Side-chain swaps in a nanobody against a DUF3885 protein

The target was a DUF3885 domain-containing protein from Bacillaceae: MSEKTVNHKPRPLMSVSPRLYRYITEELENQYRIHSYDLQLHAIQQEDGIQVLLLFGDNFDHQKKQYFSQEELEDNQALSTFIEEVGEECKKVMIDDYFNRMAP

The starting nanobody, numbered sequentially along its chain, was: QVQLQESGGGLVQPGGSLRLSCAASGDIDSILAVGWYRQSPGKQRELVATIFSFGDTYHVYSVKGRFTISRENAKNAWYLQMNSLKPEDTGVYYCHATLTDNRQSWGQGTQVTVSS

Modelled complex:
Amino acid sequence: MSEKTVNHKPRPLMSVSPRLYRYITEELENQYRIHSYDLQLHAIQQEDGIQVLLLFGDNFDHQKKQYFSQEELEDNQALSTFIEEVGEECKKVMIDDYFNRMAP
Amino acid sequence: QVQLQESGGGLVQPGGSLRLSCAASGDIDSILAVGWYRQSPGKQRELVATIFSFGDTYHVYSVKGRFTISRENAKNAWYLQMNSLKPEDTGVYYCHATLTDNRQSWGQGTQVTVSS
Repeated sequence: MSEKTVNHKPRPLMSVSPRLYRYITEELENQYRIHSYDLQLHAIQQEDGIQVLLLFGDNFDHQKKQYFSQEELEDNQALSTFIEEVGEECKKVMIDDYFNRMAP
Repeated sequence: QVQLQESGGGLVQPGGSLRLSCAASGDIDSILAVGWYRQSPGKQRELVATIFSFGDTYHVYSVKGRFTISRENAKNAWYLQMNSLKPEDTGVYYCHATLTDNRQSWGQGTQVTVSS
């Protein structure tokens, strides 16, 4: 039986796909000024693609996840849409968190 | 660590204008937001405006349309343009920075006096 190649446990995206990690974090930095330290990125490697889990917010209690097939990773359109969705929601959450902890 | 220095305060007549400047040094790239606060005599310090590192701005209702917060081309300087000044705008104006790790820094303040 050969099911050792299926991994359902999330791992750091940097460990799974350094190229994808850099692409996502660099695009969020360039387009939204969201830094890699504002995020936690994990992945679940699958046979024909990768599920990306992105955490953000003050306690990393907000999550976006998206599955990408290998074809989608090569085309970049699904990635660009994901980055826009994450960027806009992360920005909203960071603004909300700022006002929630705003000192006098 | 971020250090902040305000300038540009002064005495101005009602209806006049001033531009406050906030110069920052240190770890500028870690700044999430810069805000201007003011403290009028006998009152608590209050938020006036905020600009976020991603460009979004917020102004409190009492100054919206009269005050504009801005940043000089992603440099280490921020401004508060204050137009149509009123006596109730009188107070000490403070620059404030919040870093992405939630550390905060305050400037020393600059006096704005609006009086006929």

All structures and outcomes here were computed, not measured by experiment.

The first design was S53T/F54L, in CDR2. Binder S53 had grazed target R33, and F54 had rested against target K91 and I95. With these swaps, binding would probably be severely compromised. The variant could not be placed reliably and was dropped. Loss of the aromatic ring may have mattered, but neither swap was isolated.

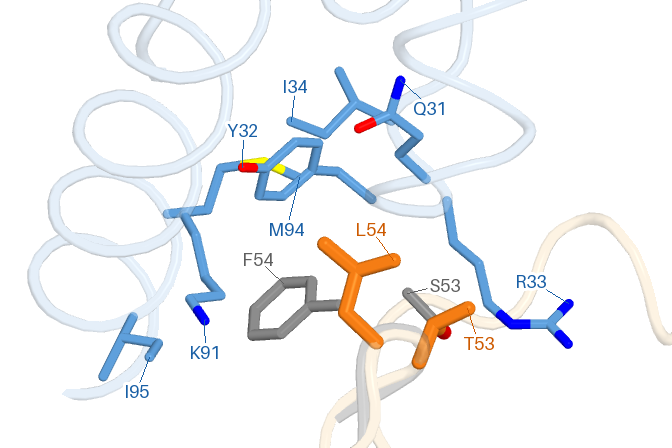
S53T/F54L overlaid on the earlier pose near target R33, K91 and I95, with old side chains gray, new ones orange and target residues blue. In every panel, a dashed line is a polar contact in that particular model; a bond that most other predictions lack is treated as absent in the text.

Next came D56N/H96M. Binder D56 had touched target I95 and formed a salt bridge with K91, while binder H96 had no steady contact. The variant behaved as an improved binder in the predictions and became the running best. N56 kept only I95, M96 brushed target Y98 and M102, and the hydrogen bond to target Y98 passed from binder T50 to T98. The salt bridge was apparently dispensable.

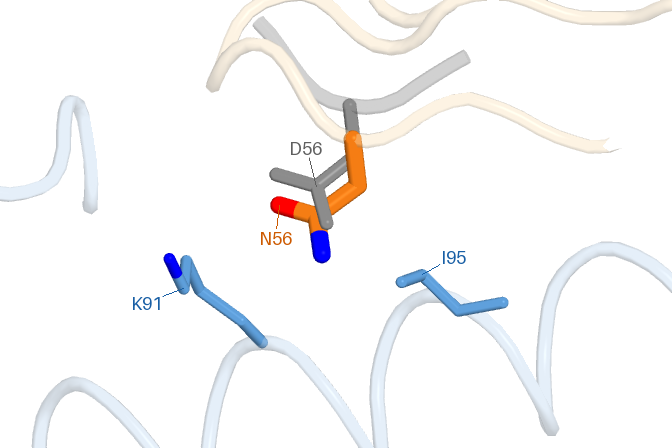
D56N beside target K91 and I95.

In F54W/Y58R/T100A, the old residues had touched target K91, M94 and I95 (from F54), F99 (from Y58) and, faintly, Y37 (from T100). Predicted binding after these swaps was much weaker. W54 lost I95, R58 reached I95 and F99, and A100 made no steady contact. A bulkier ring or a new charge may have suited this hydrophobic patch poorly.

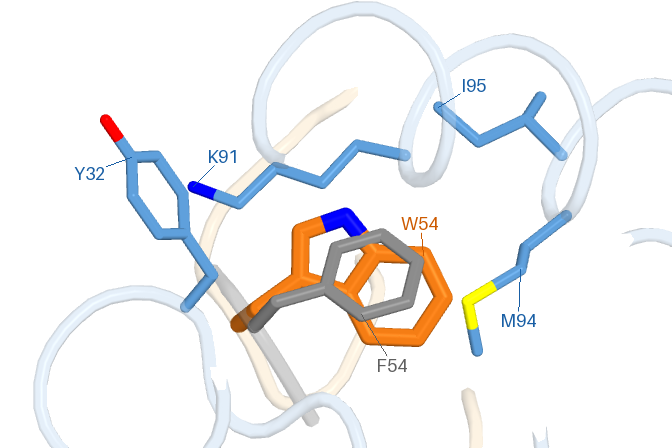
F54W among target Y32, K91, M94 and I95.

S53Y alone replaced the serine that grazed target R33. The takeaway was that modelled binding deteriorated sharply. No dependable pose emerged, so contacts could not explain the result.

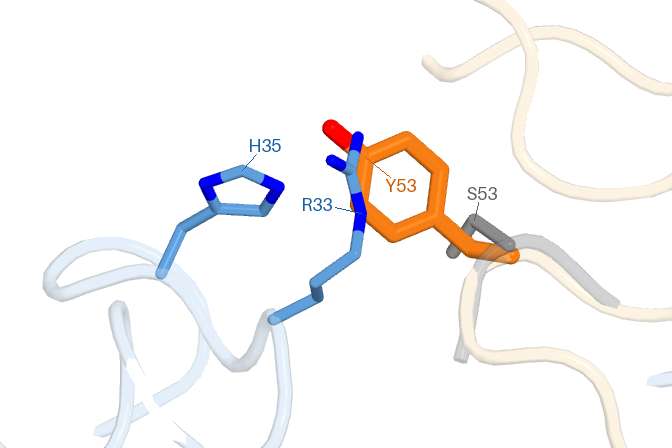
S53Y overlaid on the earlier pose near target R33 and H35.

T50V/N56Y changed a threonine that skimmed target Y98 and F99 and an asparagine lying against target I95. If both were swapped, binding would probably be compromised. V50 settled against Y98 and F99, and Y56 kept I95. Hydrogen bonds appeared from binder Y37 to target Y98 and from binder N102 to target D58. However, binder F52 lost target F99 and binder T98 lost its hydrogen bond, which may have outweighed the gains.

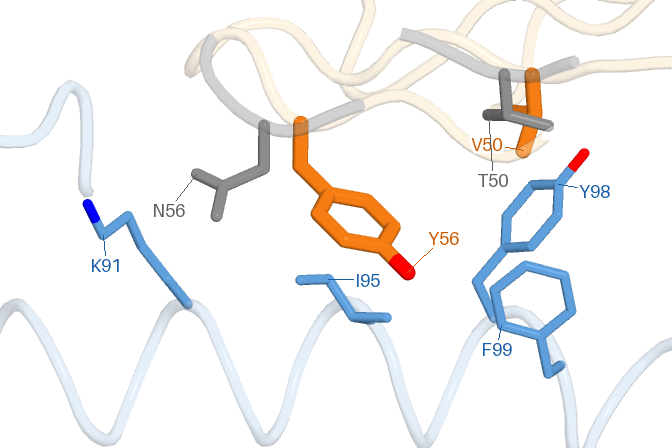
T50V/N56Y with target K91, I95, Y98 and F99.

I28T altered a CDR1 residue with no steady target contact. In the predictions, the variant behaved about like the running best, and it was not carried forward. T28 made no steady contact either, the likely reason so little changed.

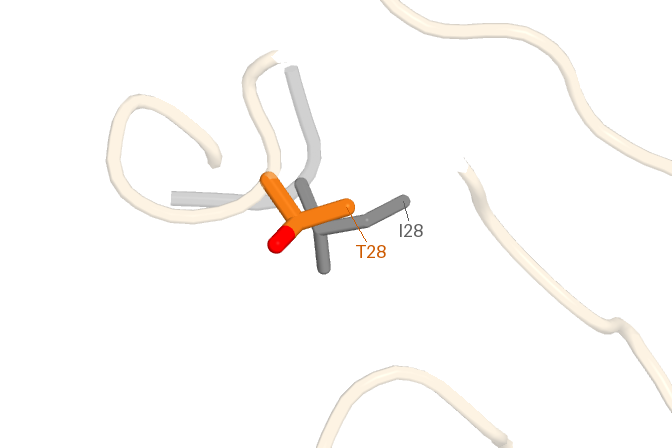
I28T, with no target residue close enough to draw.

F54R put a charged side chain where phenylalanine had met target K91, M94 and I95. Computed binding afterwards was far weaker, with no reliable pose. Arginine probably gave up hydrophobic packing while bringing positive charge close to K91.

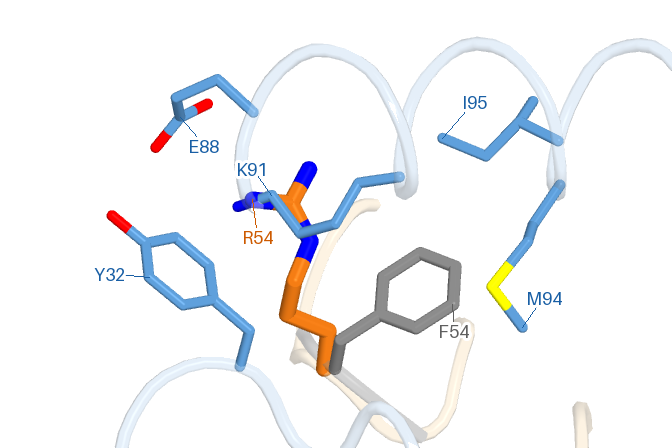
F54R overlaid on the earlier pose near target K91, M94 and I95.

S53A/F54L/Y58M changed the light contact with target R33, the ring on target K91, M94 and I95, and the ring on target F99. The takeaway was a steep deterioration in predicted binding. The binder's placement was uncertain, and suspicion fell on F54L, shared with the first design, though again it was not isolated.

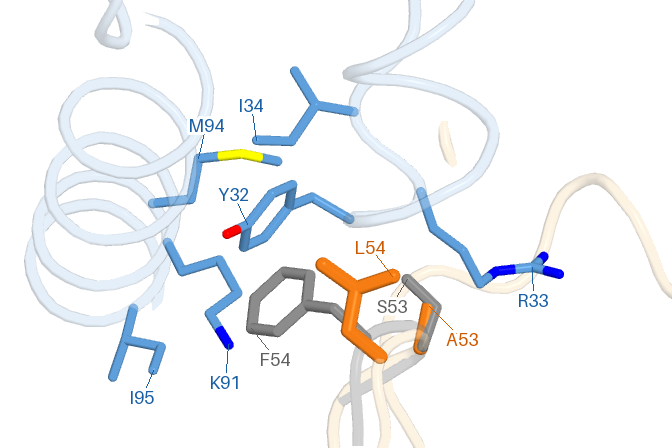
S53A/F54L overlaid on the earlier pose near target R33, K91, M94 and I95.

L32F/Y58V/N102Q followed. Binder L32 had only brushed target M94, Y98 and R101, binder Y58 had leaned on target F99, and binder N102 had hydrogen-bonded to target R101. With these swaps, binding would probably be improved, and the design became the running best. F32 packed against M94 and Y98, V58 kept F99, and Q102 touched R101 without the hydrogen bond. Binder K75 came near target R33, a like charge. Fuller packing by F32 was a plausible but unisolated source of the gain.

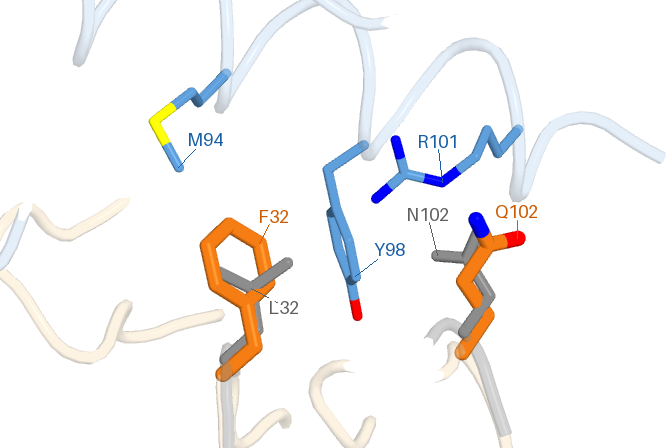
L32F/N102Q with target M94, Y98 and R101.

Before F52W/N56V/V58L, binder F52 had spanned target I95, Y98 and F99. Binder N56 now hydrogen-bonded to target K91 besides touching I95, and binder V58 met F99. The variant behaved as a badly compromised binder in the model. All three new residues kept the packing partners, although valine could not make the hydrogen bond. Binder T50 shifted from F99 to Y98, and K75 left target R33. Crowding by tryptophan was possible, but the contacts did not explain so large a drop.

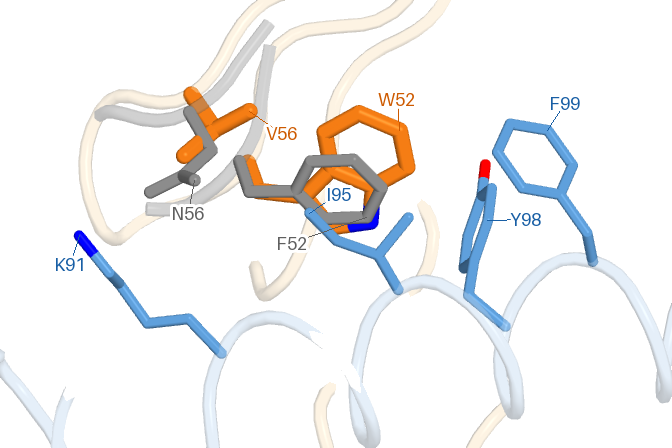
F52W/N56V with target K91, I95, Y98 and F99.

F32L/N56Y removed the ring on target M94 and Y98, along with the asparagine at target K91 and I95. Binding after this pair was predicted to be much weaker, and no trustworthy pose was found. Reduced packing at 32 and excess bulk at 56 could each have contributed.

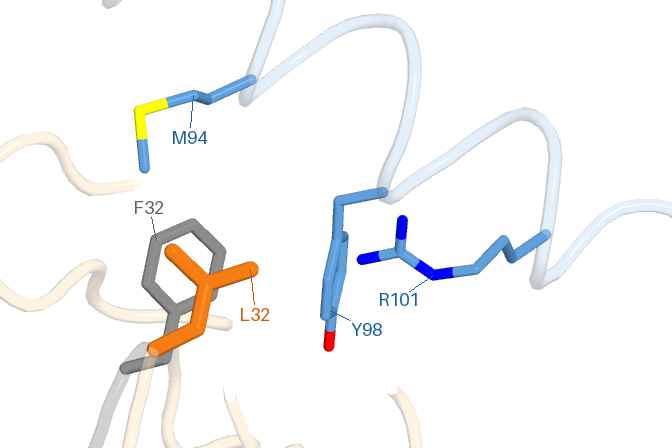
F32L beside target M94, Y98 and R101.

F32Y/F52N changed two binder phenylalanines that shared target Y98, the first also touching M94 and the second I95 and F99. The takeaway was that computed binding deteriorated greatly, leaving the pose unresolved. A small, polar asparagine seemed a poor match for that hydrophobic surface, though the added hydroxyl at 32 was not ruled out.

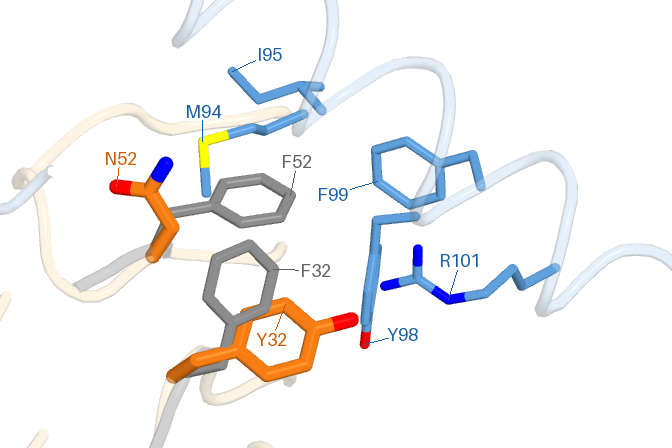
F32Y/F52N overlaid on the earlier pose near target M94, I95, Y98 and F99.

T50A/F52V/N56S shrank three binder residues that together had covered target K91, I95, Y98 and F99. If these swaps were made, binding would probably suffer severely. There was no convincing pose, perhaps because too much packing surface had gone at once.

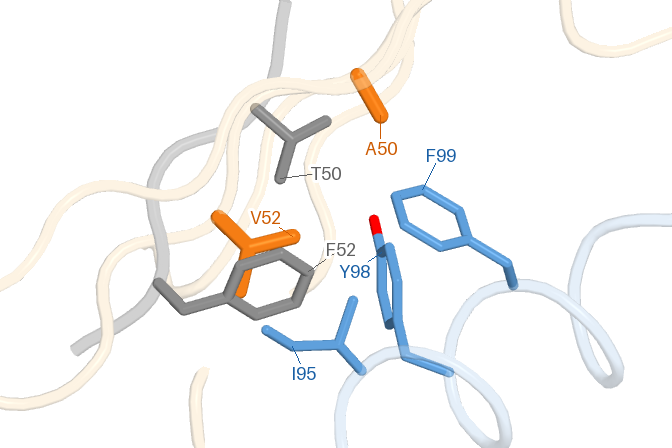
T50A/F52V with target I95, Y98 and F99.

S53Y was then tried on the current running best, where the serine still only grazed target R33. This time the variant behaved as an improved binder in the predictions and became the running best. Y53 lay against target R33, H35 and M94 and hydrogen-bonded with R33, using backbone atoms on both sides. Binder K75 moved away from R33, and binder Q102 lost target R101. Only L32F/Y58V/N102Q separated the two S53Y designs, so those swaps presumably allowed the tyrosine to fit.

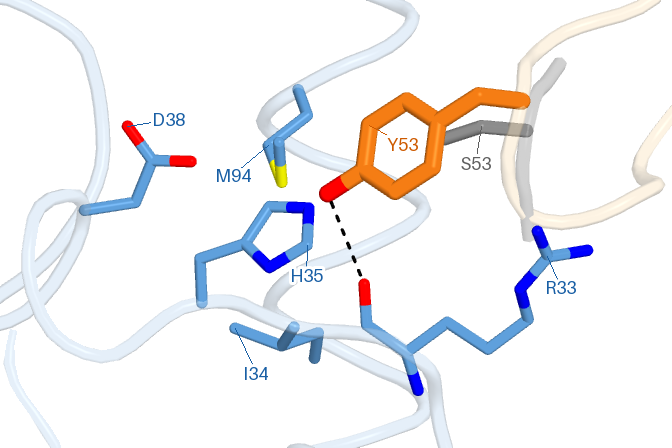
S53Y among target R33, I34, H35, D38 and M94.

F52Y/Y53F added a hydroxyl to the ring on target I95, Y98 and F99, and took one from the ring on target R33, H35 and M94. Expected binding after the exchange was far weaker, and the pose was uncertain. Burying a polar group at 52 or losing a hydrogen bond at 53 could have been responsible.

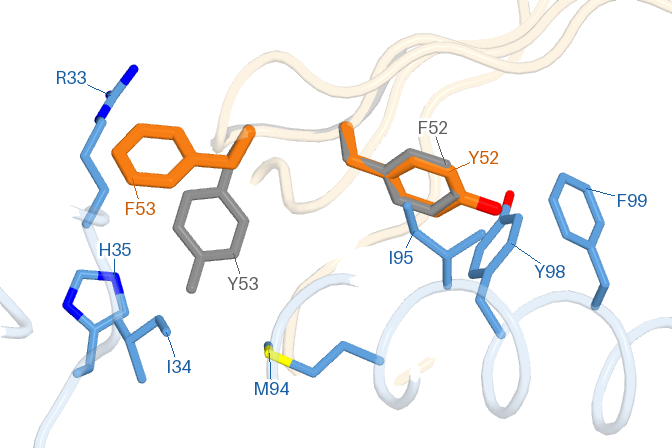
F52Y/Y53F overlaid on the earlier pose near target R33, H35, Y98 and F99.

F52P/N56S/T98I replaced the ring on target I95, Y98 and F99, the asparagine on I95, and the threonine hydrogen-bonded to Y98. The takeaway was a large deterioration in predicted binding, with no credible placement. Proline may have distorted CDR2, and isoleucine had no hydroxyl to offer Y98.

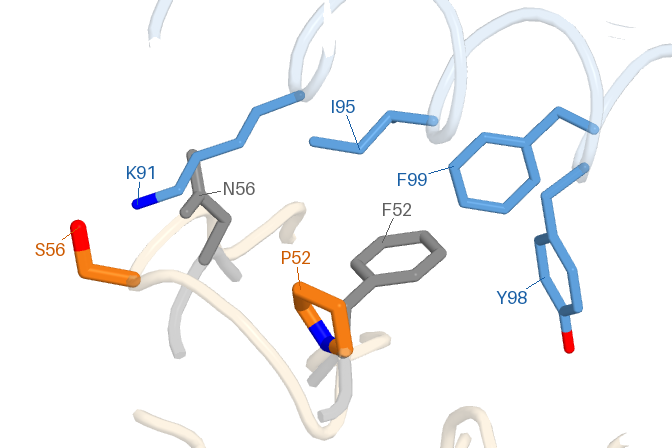
F52P/N56S overlaid on the earlier pose near target K91, I95, Y98 and F99.

F52G/Y53K/F54L removed consecutive binder rings that had covered target R33, H35 and the helix face from K91 to F99. With these swaps, binding would probably be heavily compromised. No reliable pose was obtained. Lost aromatic packing and a lysine near target R33 were both plausible causes.

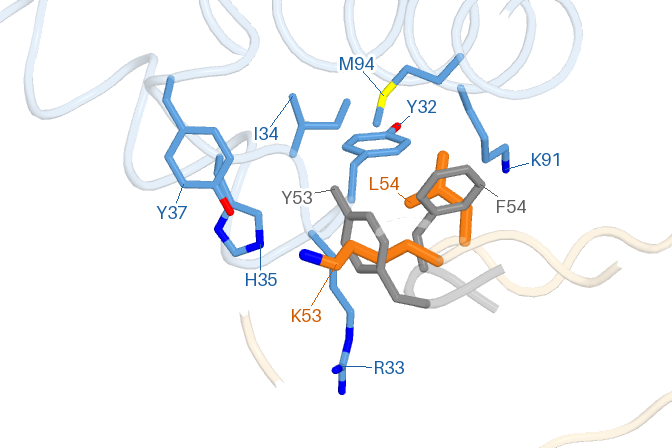
Y53K/F54L with target R33, H35, K91 and M94.

The overall best design carried L32F/S53Y/D56N/Y58V/H96M/N102Q. It was predicted to bind far better than the start, with a confidently modelled interface. Its sequence was: QVQLQESGGGLVQPGGSLRLSCAASGDIDSIFAVGWYRQSPGKQRELVATIFYFGNTVHVYSVKGRFTISRENAKNAWYLQMNSLKPEDTGVYYCMATLTDQRQSWGQGTQVTVSS

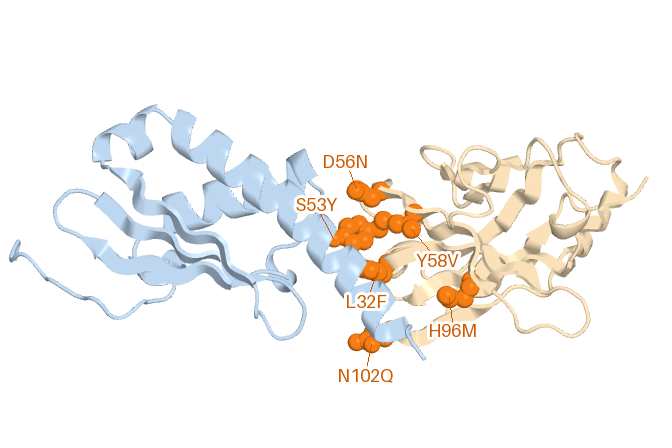
The whole final complex, with the target pale blue, the binder pale orange and side chains that differ from the start as orange spheres.

The predictions favored aromatic cover for the target helix bearing K91, M94, I95, Y98 and F99, supplied by phenylalanines at binder positions 32, 52 and 54. Around them, binder A33 and T98 met target Y98, the threonine through a hydrogen bond. Binder L47, T50 and V58 lined target F99, and a neutral N56 sufficed at target I95. Tyrosine at binder 53 extended the interface to the target loop at R33 and H35, but was favored only with L32F/Y58V/N102Q present. Binder R71 remained near target R33, a possible source of repulsion.

The predictions argued against replacing binder F52 or F54, even with another aromatic residue. Every such design fared far worse, although only F54R was tested alone. Designs with tyrosine, valine or serine at 56 also lost, always alongside other swaps. The favored course was to preserve the central rings, add packing at their edges, and retest a rejected swap once its surroundings had changed.